Designing an antibody Fv against the YcgL domain-containing protein EDC23_2505

Target, EDC23_2505 from Thiohalophilus: MNAVSCYVYRSRRKPGTYVYLPVENDWSDVPEHIQQILGETEQFLELALTPERQLALCTGADVIAAIQEQGFYLQMPPGDKSVTSL

Starting heavy (HC) and light (LC) chains, each numbered sequentially: VH: QVQLVQSGAEVKKPGASVKVSCKASGYTLTGSLFHWVRQAPGQGLEWMGYIYFRDGETKYHQNFKDRVTMTRDTSISTAYMELSRLRSDDTAVYYCARRLSGLPAGYSKPYWGQGTTVTVSS VL: DIVMSQSPSSLSASVGDRVTITCKSSQSITDNYLGFDLLAWYQQKPGKSPKLLIYWAKYRQSGVPDRFSGSGSGTDFTLTISSLQPEDFATYYCQQSSDPPTFGQGTKLEIK

Predicted complex (target, then binder):
């Protein structure tokens, strides 16, 4: 699988929360109520992801799946138990 | 779009085992959680556990922990739930439900299979 | 496990009625991080799998008619159908997404 370009933004209001976008600064697929919770963000990283890529709290596969299905990936801080619940 | 197709209805005797399959159409994302939920006739919904498709990690509800095994086959995009030592009160419709891992629950839309009826009777 | 208590267990209503269904959790289901309530509402028709209507207590899933709305916080939640339609006769479940996830016992909405 070819690498997928990602642009990573961190929330100033919610430390430890990150958003991965496929297009730089294009928030159009992110629901407005999620954007409001995150508040002001800043670009933290630019990555080229393969499914096998190991990230601190997830894998490239997790991010690529979310981008394909909904257009972004929201990374929650460690210990949020809802991320594996139904 | 993700679509989940489950295996057909099963009739079993007490003491037997049943293995229900849940195949994702198109492709299965390794970042997927496959949950299993059952519903006895005329009753509500009961969560049984999940399997993380990437590495096969499972978590089972305490009520099923000693009788349930969840597995997956990545080559055919299929998750499985096996329930052993069946009793008559295991008669239910068994659903698989898939959502993306790592996203907050409730937001990432779960996709539900059509359900598999399992009947346990003598 | 967090117990989800729905009220009423069943009700009869006519097309055009405003209907409310309540759900109470045995403890707070507010997410410590984002501050949203981890509560979903599902609709289920006989022989069909559950359909997600409302997530995070108050946000409609895409494709859900705007006559469905959710409200409440913490432990007390309400699903409202503002003008009941023939296709809305079903059983409704609340579900919390803490660990482990649990469902209310359901509310059967019948035609009067």
């Amino acid at each position: 699988m070819n690498a997928v370009s990602c642009y990573v933004y961190r929330s100033r209001r919610k430390p430890g929360t990150y958003v991965y976008l496929p297009v730089e600064n294009d928030w159009s697929d992110v629901p407005e109520h999620i954007q409001q919770i995150l508040g002001e963000t800043e670009q933290f990283l630019e990555l080229a992801l393969t499914p096998e890529r190991q990230l601190a709290l997830c894998t490239g596969a997790d991010v690529i799946a979310a981008i394909q299905e909904q257009g972004f990936y929201l990374q929650m801080p460690p210990g949020d138990k809802s991320v594996t619940s139904l | 779009q993700v679509q989940l197709v489950q295996s057909g209805a099963e009739v079993k005797k007490p003491g037997a085992s049943v293995k229900v399959s849940c195949k994702a159409s198109g492709y299965t994302l390794t970042g997927s959680l496959f949950h299993w939920v059952r519903q006895a006739p005329g009753q509500g919904l009961e969560w049984m556990g999940y399997i993380y498709f990437r590495d096969g990690e499972t978590k089972y509800h305490q009520n099923f922990k000693d009788r349930v095994t969840m597995t997956r086959d990545t080559s055919i995009s299929t998750a499985y739930m096996e329930l052993s030592r069946l009793r008559s009160d295991d008669t239910a419709v068994y659903y698989c439900a898939r959502r993306l891992s790592g996203l907050p629950a409730g937001y990432s839309k779960p996709y539900w299979g059509q359900g598999t009826t399992v009947t346990v009777s003598s | 496990d967090i117990v989800m208590s729905q009220s009423p267990s069943s009700l009869s209503a006519s097309v055009g009625d405003r209907v409310t269904i309540t759900c109470k959790s045995s403890q707070s289901i507010t997410d410590n991080y984002l501050g949203f309530d981890l509560l979903a509402w599902y609709q289920q028709k006989p022989g069909k799998s559950p359909k997600l209507l409302i997530y995070w207590a108050k946000y409609r899933q895409s494709g859900v008619p705007d006559r469905f709305s959710g409200s409440g916080s913490g432990t007390d939640f309400t699903l409202t159908i503002s003008s009941l339609q023939p296709e809305d006769f079903a059983t409704y479940y609340c579900q919390q997404s803490s660990d482990p996830p649990t469902f209310g016992q359901g509310t059967k909405l019948e035609i009067k």

None of these binders was made or tested, and all structures and outcomes are computed predictions.

1. Problem: HC Arg99 hydrogen-bonds to the backbone of target Val83 and Ser85 and touches Leu86. Does HC Arg99 to Leu damage the interface? Solution: Yes, predicted binding suffers greatly, and the starting design remains the parent. The variant cannot be placed reliably on the target, probably because leucine's side chain cannot supply those hydrogen bonds.

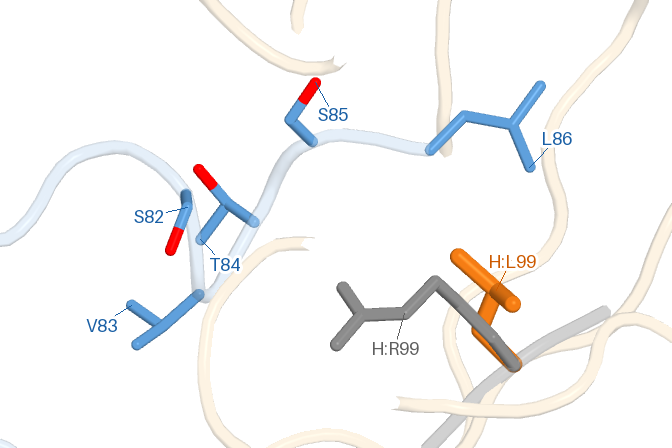
HC Arg99 to Leu, overlaid on the parent's pose near target Ser82 through Leu86, with the old side chain gray, the new orange and the target blue. Each close-up shows one of several predicted models, with close polar atoms joined by dashes; the text counts only contacts that most of the models share.

2. Problem: HC Thr28 has no stable contact, and LC Asp31 lies near the like-charged target Asp80. Do HC Thr28 to Asn and LC Asp31 to Glu make a weaker binder? Solution: No, a stronger one is predicted, and it becomes the parent. HC Asn28 meets target Ala65, and HC His35 gains a hydrogen bond to the target Thr84 backbone. The like charges remain close, so the added contacts may explain the gain, though neither replacement is isolated.

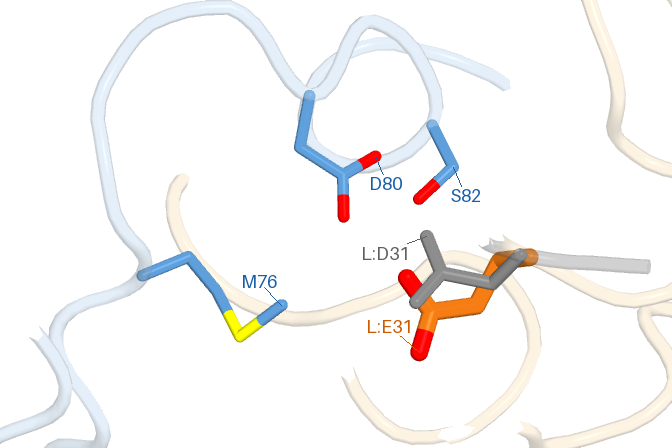
LC Asp31 to Glu, with target Met76, Asp80 and Ser82.

3. Problem: LC Leu34 touches target Lys14 and Met76, while HC Lys109, HC Pro110 and LC Thr30 lack lasting contacts. Is a variant with HC Lys109 to Arg, HC Pro110 to Val, LC Thr30 to Gly and LC Leu34 to Phe a weaker or stronger partner? Solution: Weaker, by prediction. LC Phe34 adds target Thr17, Ile37 and Leu74, and HC Val110 reaches Leu86, but the new HC Asn28 contact and HC His35 bond disappear. Those losses may outweigh the extra packing.

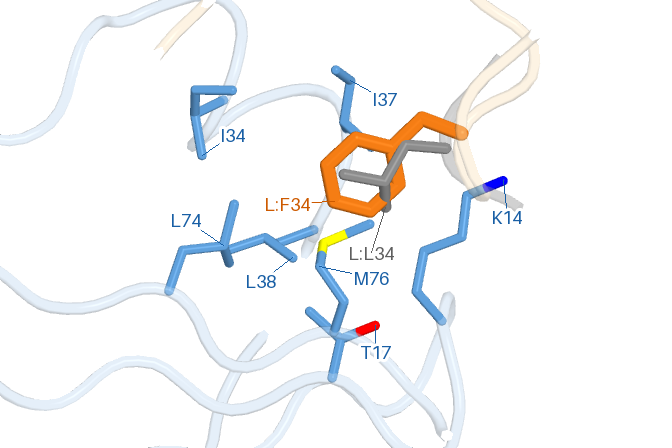
LC Leu34 to Phe, with target Lys14, Thr17, Ile37, Leu74 and Met76.

4. Problem: In CDR-H3, HC Gly102 grazes target Tyr73, Leu74, Met76 and Val83, and HC Leu103 rests on Leu74. If we make HC Gly102 to Pro and HC Leu103 to Tyr, do we lose affinity? Solution: Yes, predicted affinity falls. The binder shifts, HC Tyr103 meets target Met76, and HC Ala105 loses its backbone hydrogen bond to target Ser82. Added rigidity, bulk or both may unseat the loop.

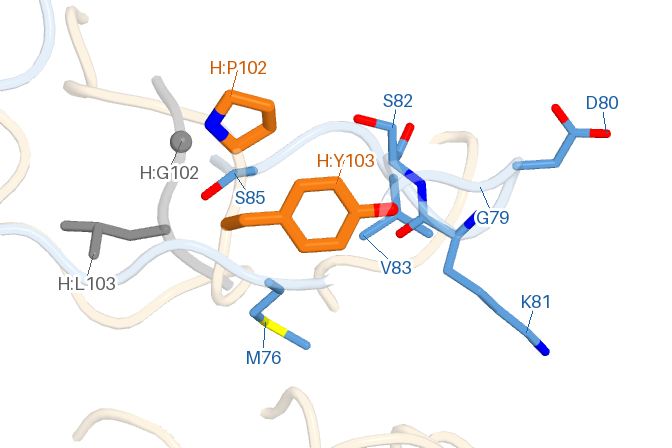
HC Gly102 to Pro and HC Leu103 to Tyr, with target Met76, Ser82, Val83 and Ser85.

5. Problem: HC Gly102 skims the target, LC Thr30 holds no contact, LC Glu31 neighbours target Asp80, and LC Leu34 touches Lys14 and Met76. Do HC Gly102 to Phe, LC Thr30 to Ser, LC Glu31 to Asp and LC Leu34 to Phe damage the interface? Solution: Yes, binding is expected to suffer. HC Phe102 lies against target Cys58, Asp62 and Tyr73, and LC Phe34 adds Ile37 and Leu74. These contacts do not explain the decline, though LC Phe34, shared with variant 3, is a suspect.

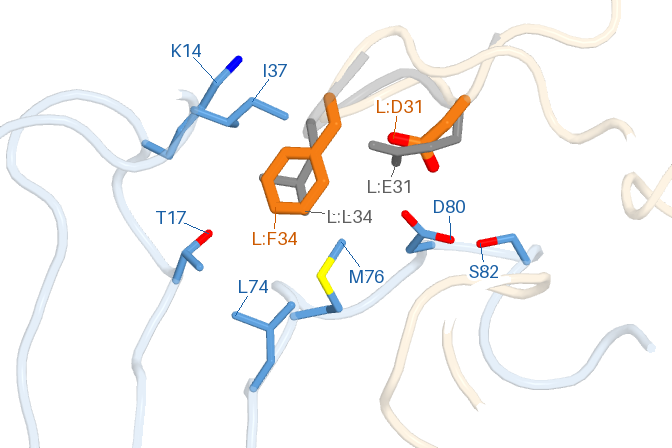
LC Leu34 to Phe and LC Glu31 to Asp, with target Lys14, Ile37, Leu74, Met76 and Asp80.

6. Problem: HC His35 bonds to the target Thr84 backbone and touches Ser85 and Leu86. LC Tyr33 bonds to target Lys14 and Pro15 and touches Met76 and Pro77. Do HC His35 to Thr and LC Tyr33 to Leu make a weaker binder? Solution: Yes, a far weaker one is predicted. HC Thr35 retains only target Leu86, while LC Leu33 keeps its backbone bond to Lys14 and most of its packing. Lost side-chain hydrogen bonds at either site could be responsible.

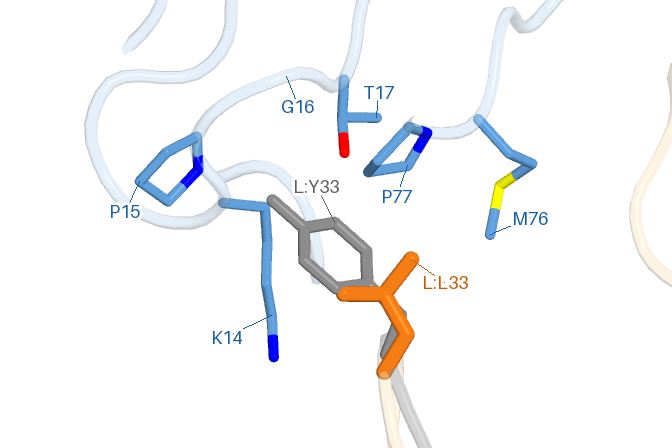
LC Tyr33 to Leu, with target Lys14, Pro15, Met76 and Pro77.

7. Problem: HC Tyr107 sits against target Pro31, Ile34 and Phe72. Is the HC Tyr107 to Phe variant a weaker or stronger partner? Solution: Apparently neither, as modelled, so the parent stays. HC Phe107 touches target Ile34 and Leu74, and its backbone bonds to Gln70. The ring seems sufficient for this hydrophobic patch.

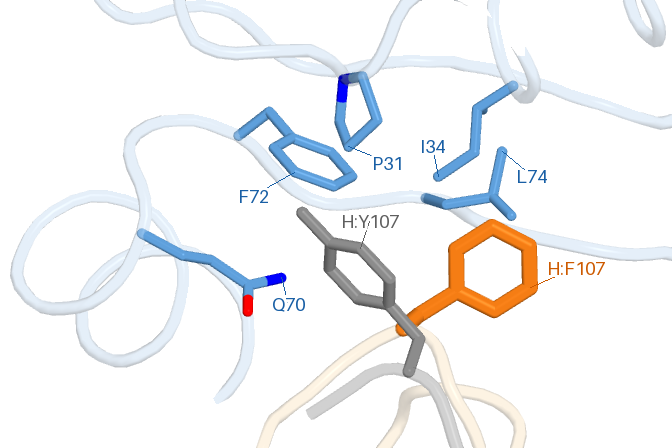
HC Tyr107 to Phe, with target Pro31, Ile34, Gln70, Phe72 and Leu74.

8. Problem: HC Tyr27 only brushes target Gln68, as HC Ser101 does target Val83. If we make HC Tyr27 to His and HC Ser101 to Ala, do we lose affinity? Solution: No, predicted affinity is about the same, and the parent is retained. HC His27 makes no stable contact and HC Ala101 still brushes Val83, suggesting that neither side chain contributes much.

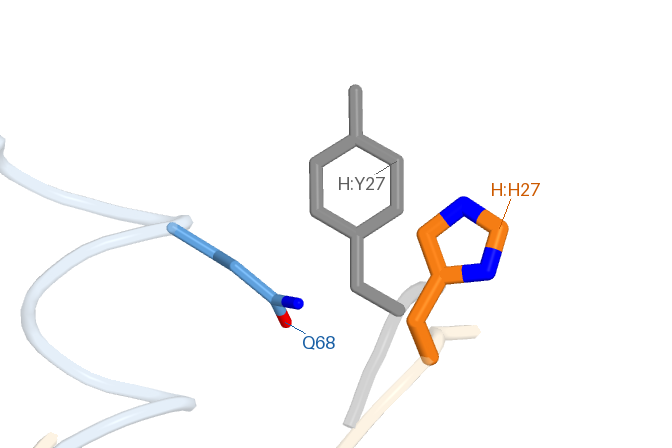
HC Tyr27 to His, with target Gln68.

9. Problem: HC Gly102 makes only glancing contacts, and HC Leu103 rests on target Leu74. Do HC Gly102 to Tyr and HC Leu103 to Tyr damage the interface? Solution: Yes, computed binding suffers greatly. HC Tyr102 meets target Asp62 and Tyr73, and HC Tyr103 spreads over Ala66, Gln70, Phe72 and Leu74. As in variant 4, the HC Ala105 bond to target Ser82 breaks, so the shared HC Tyr103 may fit the loop poorly.

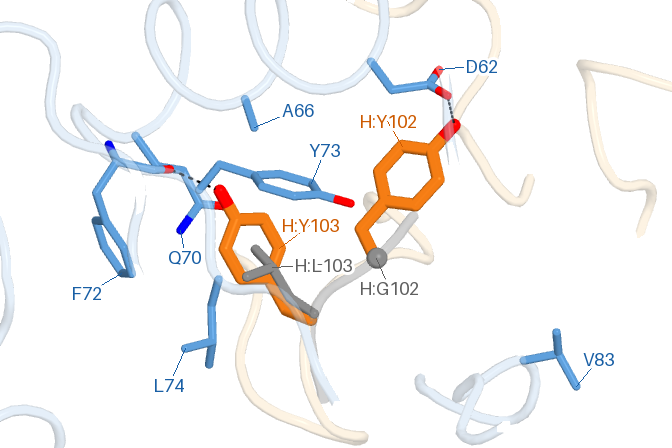
HC Gly102 to Tyr and HC Leu103 to Tyr, with target Asp62, Ala66, Phe72, Tyr73 and Leu74.

10. Problem: HC Ser101 grazes target Val83, and LC Glu31 sits near target Asp80. Do HC Ser101 to Pro and LC Glu31 to Lys make a weaker binder? Solution: No, predicted binding is essentially unchanged, and the parent stays. HC Pro101 meets target Asp62, and LC Lys31 removes the like-charge pairing without forming a salt bridge. Loss of the bridge between HC Arg54 and target Asp62 may offset any benefit.

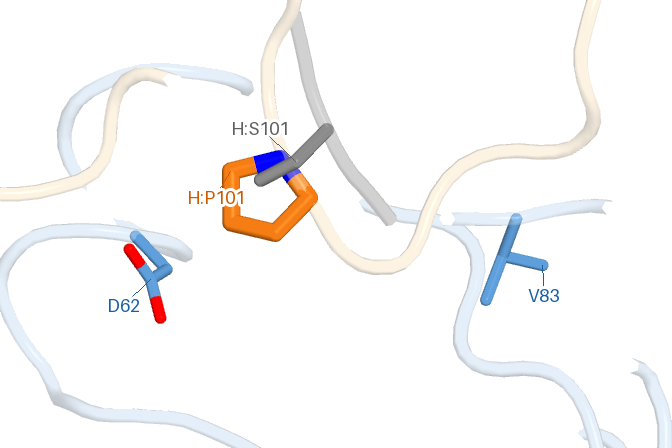
HC Ser101 to Pro, with target Asp62 and Val83.

11. Problem: HC Tyr27, Ser101 and Gly102 touch the target only lightly, and LC Thr30 has no lasting contact. Is a variant with HC Tyr27 to His, HC Ser101 to Ala, HC Gly102 to Phe and LC Thr30 to Ser a weaker or stronger partner? Solution: Stronger, by prediction, and it becomes the parent. HC Phe102 presses against target Cys58, Asp62 and Thr84, and its backbone bonds to Tyr73 and Val83. These contacts plausibly help, but variant 5 also carries this phenylalanine, so the accompanying replacements matter.

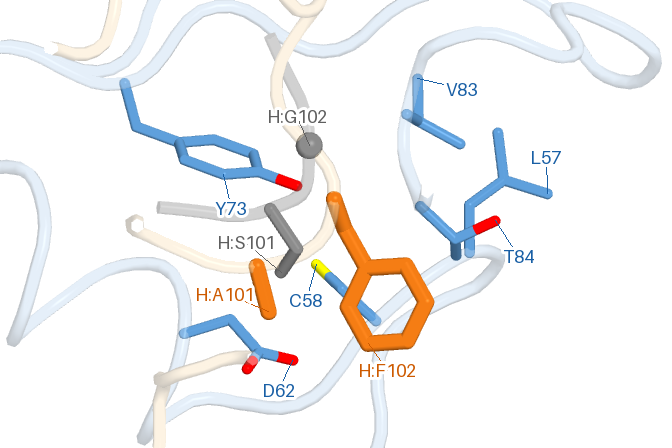
HC Gly102 to Phe and HC Ser101 to Ala, with target Cys58, Asp62, Tyr73, Val83 and Thr84.

12. Problem: In CDR-L3, LC Gln95 hydrogen-bonds to the target Leu86 backbone. If we make LC Gln95 to Val, do we lose affinity? Solution: Yes, predicted affinity falls sharply. Short, nonpolar valine scarcely reaches Leu86, probably depriving the end of the target chain of a polar partner.

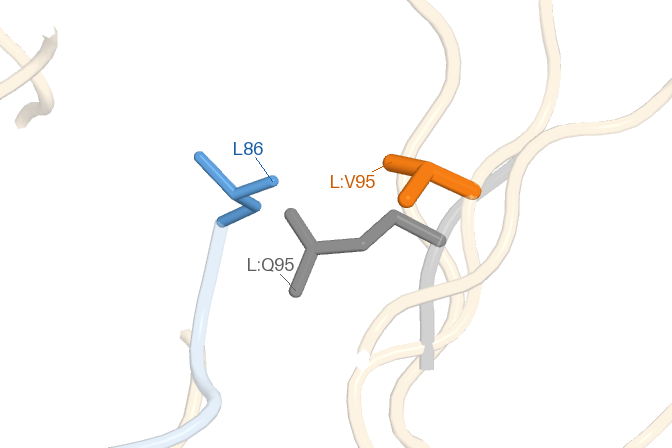
LC Gln95 to Val, with target Leu86.

13. Problem: LC Tyr33 bonds to target Lys14 and Pro15 and touches Pro77. Does LC Tyr33 to Leu alone damage the interface? Solution: No, binding is expected to hold, and the parent stays. LC Leu33 loses target Pro15 but keeps the Lys14 bond and Pro77 contact, which seem sufficient. This points to HC His35 to Thr as the main liability in variant 6, although the parents differ.

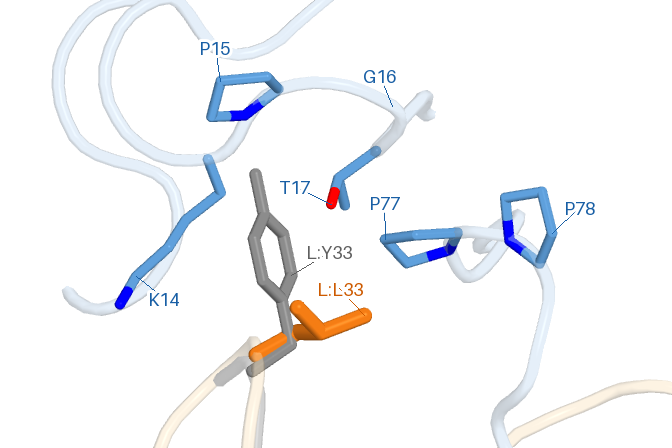
LC Tyr33 to Leu, with target Lys14, Pro15 and Pro77.

14. Problem: HC Phe102 touches target Cys58, Asp62 and Thr84, and LC Leu34 touches target Lys14, Ile37 and Met76. Do HC Phe102 to His and LC Leu34 to Phe make a weaker binder? Solution: Yes, a much weaker one is predicted. HC His102 loses target Thr84 and the backbone bonds to Tyr73 and Val83, while LC Phe34 adds Thr17 and Leu74. The lost bonds, crowding in CDR-L1 or both may be responsible.

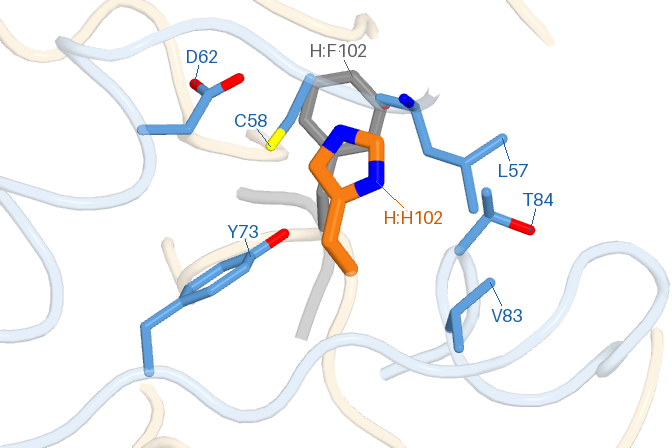
HC Phe102 to His, with target Cys58, Asp62, Tyr73, Val83 and Thr84.

15. Problem: In CDR-L2, LC Trp56 leans on target His33 and Ile34. Is the LC Trp56 to Asn variant a weaker or stronger partner? Solution: Stronger, as modelled, and it becomes the parent. LC Asn56 has no stable contact, but HC Tyr107 now touches and hydrogen-bonds to target His33, and its backbone bonds to Gln70. Removing the bulky indole may let that tyrosine settle against the target helix.

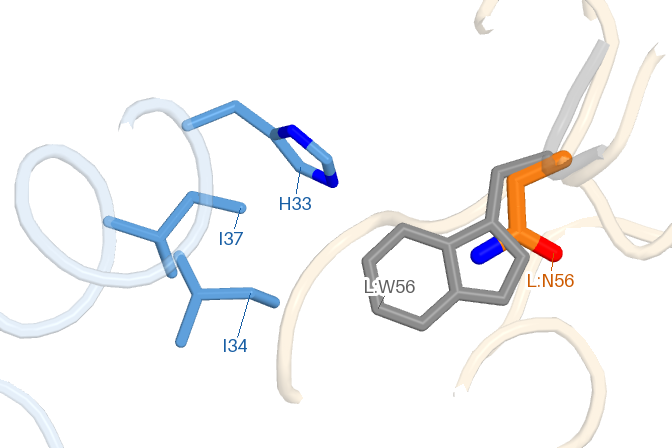
LC Trp56 to Asn, with target His33, Ile34 and Ile37.

The best design, predicted to bind far better than the start, combines the replacements of variants 2, 11 and 15: VH: QVQLVQSGAEVKKPGASVKVSCKASGHNLTGSLFHWVRQAPGQGLEWMGYIYFRDGETKYHQNFKDRVTMTRDTSISTAYMELSRLRSDDTAVYYCARRLAFLPAGYSKPYWGQGTTVTVSS VL: DIVMSQSPSSLSASVGDRVTITCKSSQSISENYLGFDLLAWYQQKPGKSPKLLIYNAKYRQSGVPDRFSGSGSGTDFTLTISSLQPEDFATYYCQQSSDPPTFGQGTKLEIK

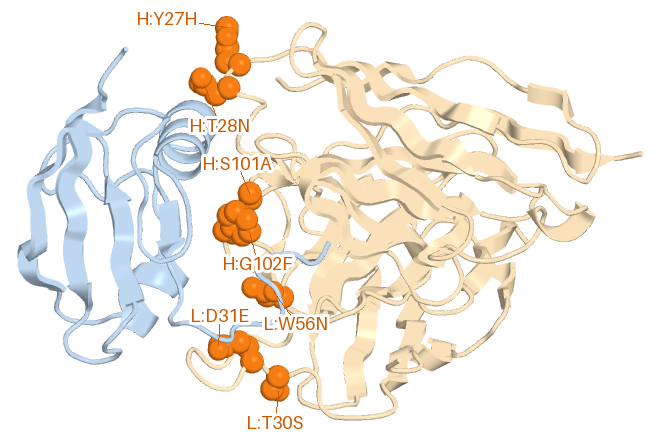
The final complex, with the target pale blue, the binder pale orange and side chains that differ from the start as orange spheres.

The predictions favor a polar grip on the target's tail, Ser82 through Leu86, supplied by HC Arg99, LC Gln95 and probably HC His35. Around it they favor hydrophobic packing: phenylalanine at HC 102 in the company of variant 11's other replacements, leucines at HC 103 and LC 34, and an aromatic ring at HC 107. At LC 56 they prefer the smaller asparagine to tryptophan, while LC 33 accepts tyrosine or leucine. They disfavor removing hydrogen-bonding side chains from around the tail. Tyrosine at HC 103 and phenylalanine at LC 34 also look best avoided: neither is tried alone, but every variant carrying one is predicted to bind more weakly, even when it adds contacts.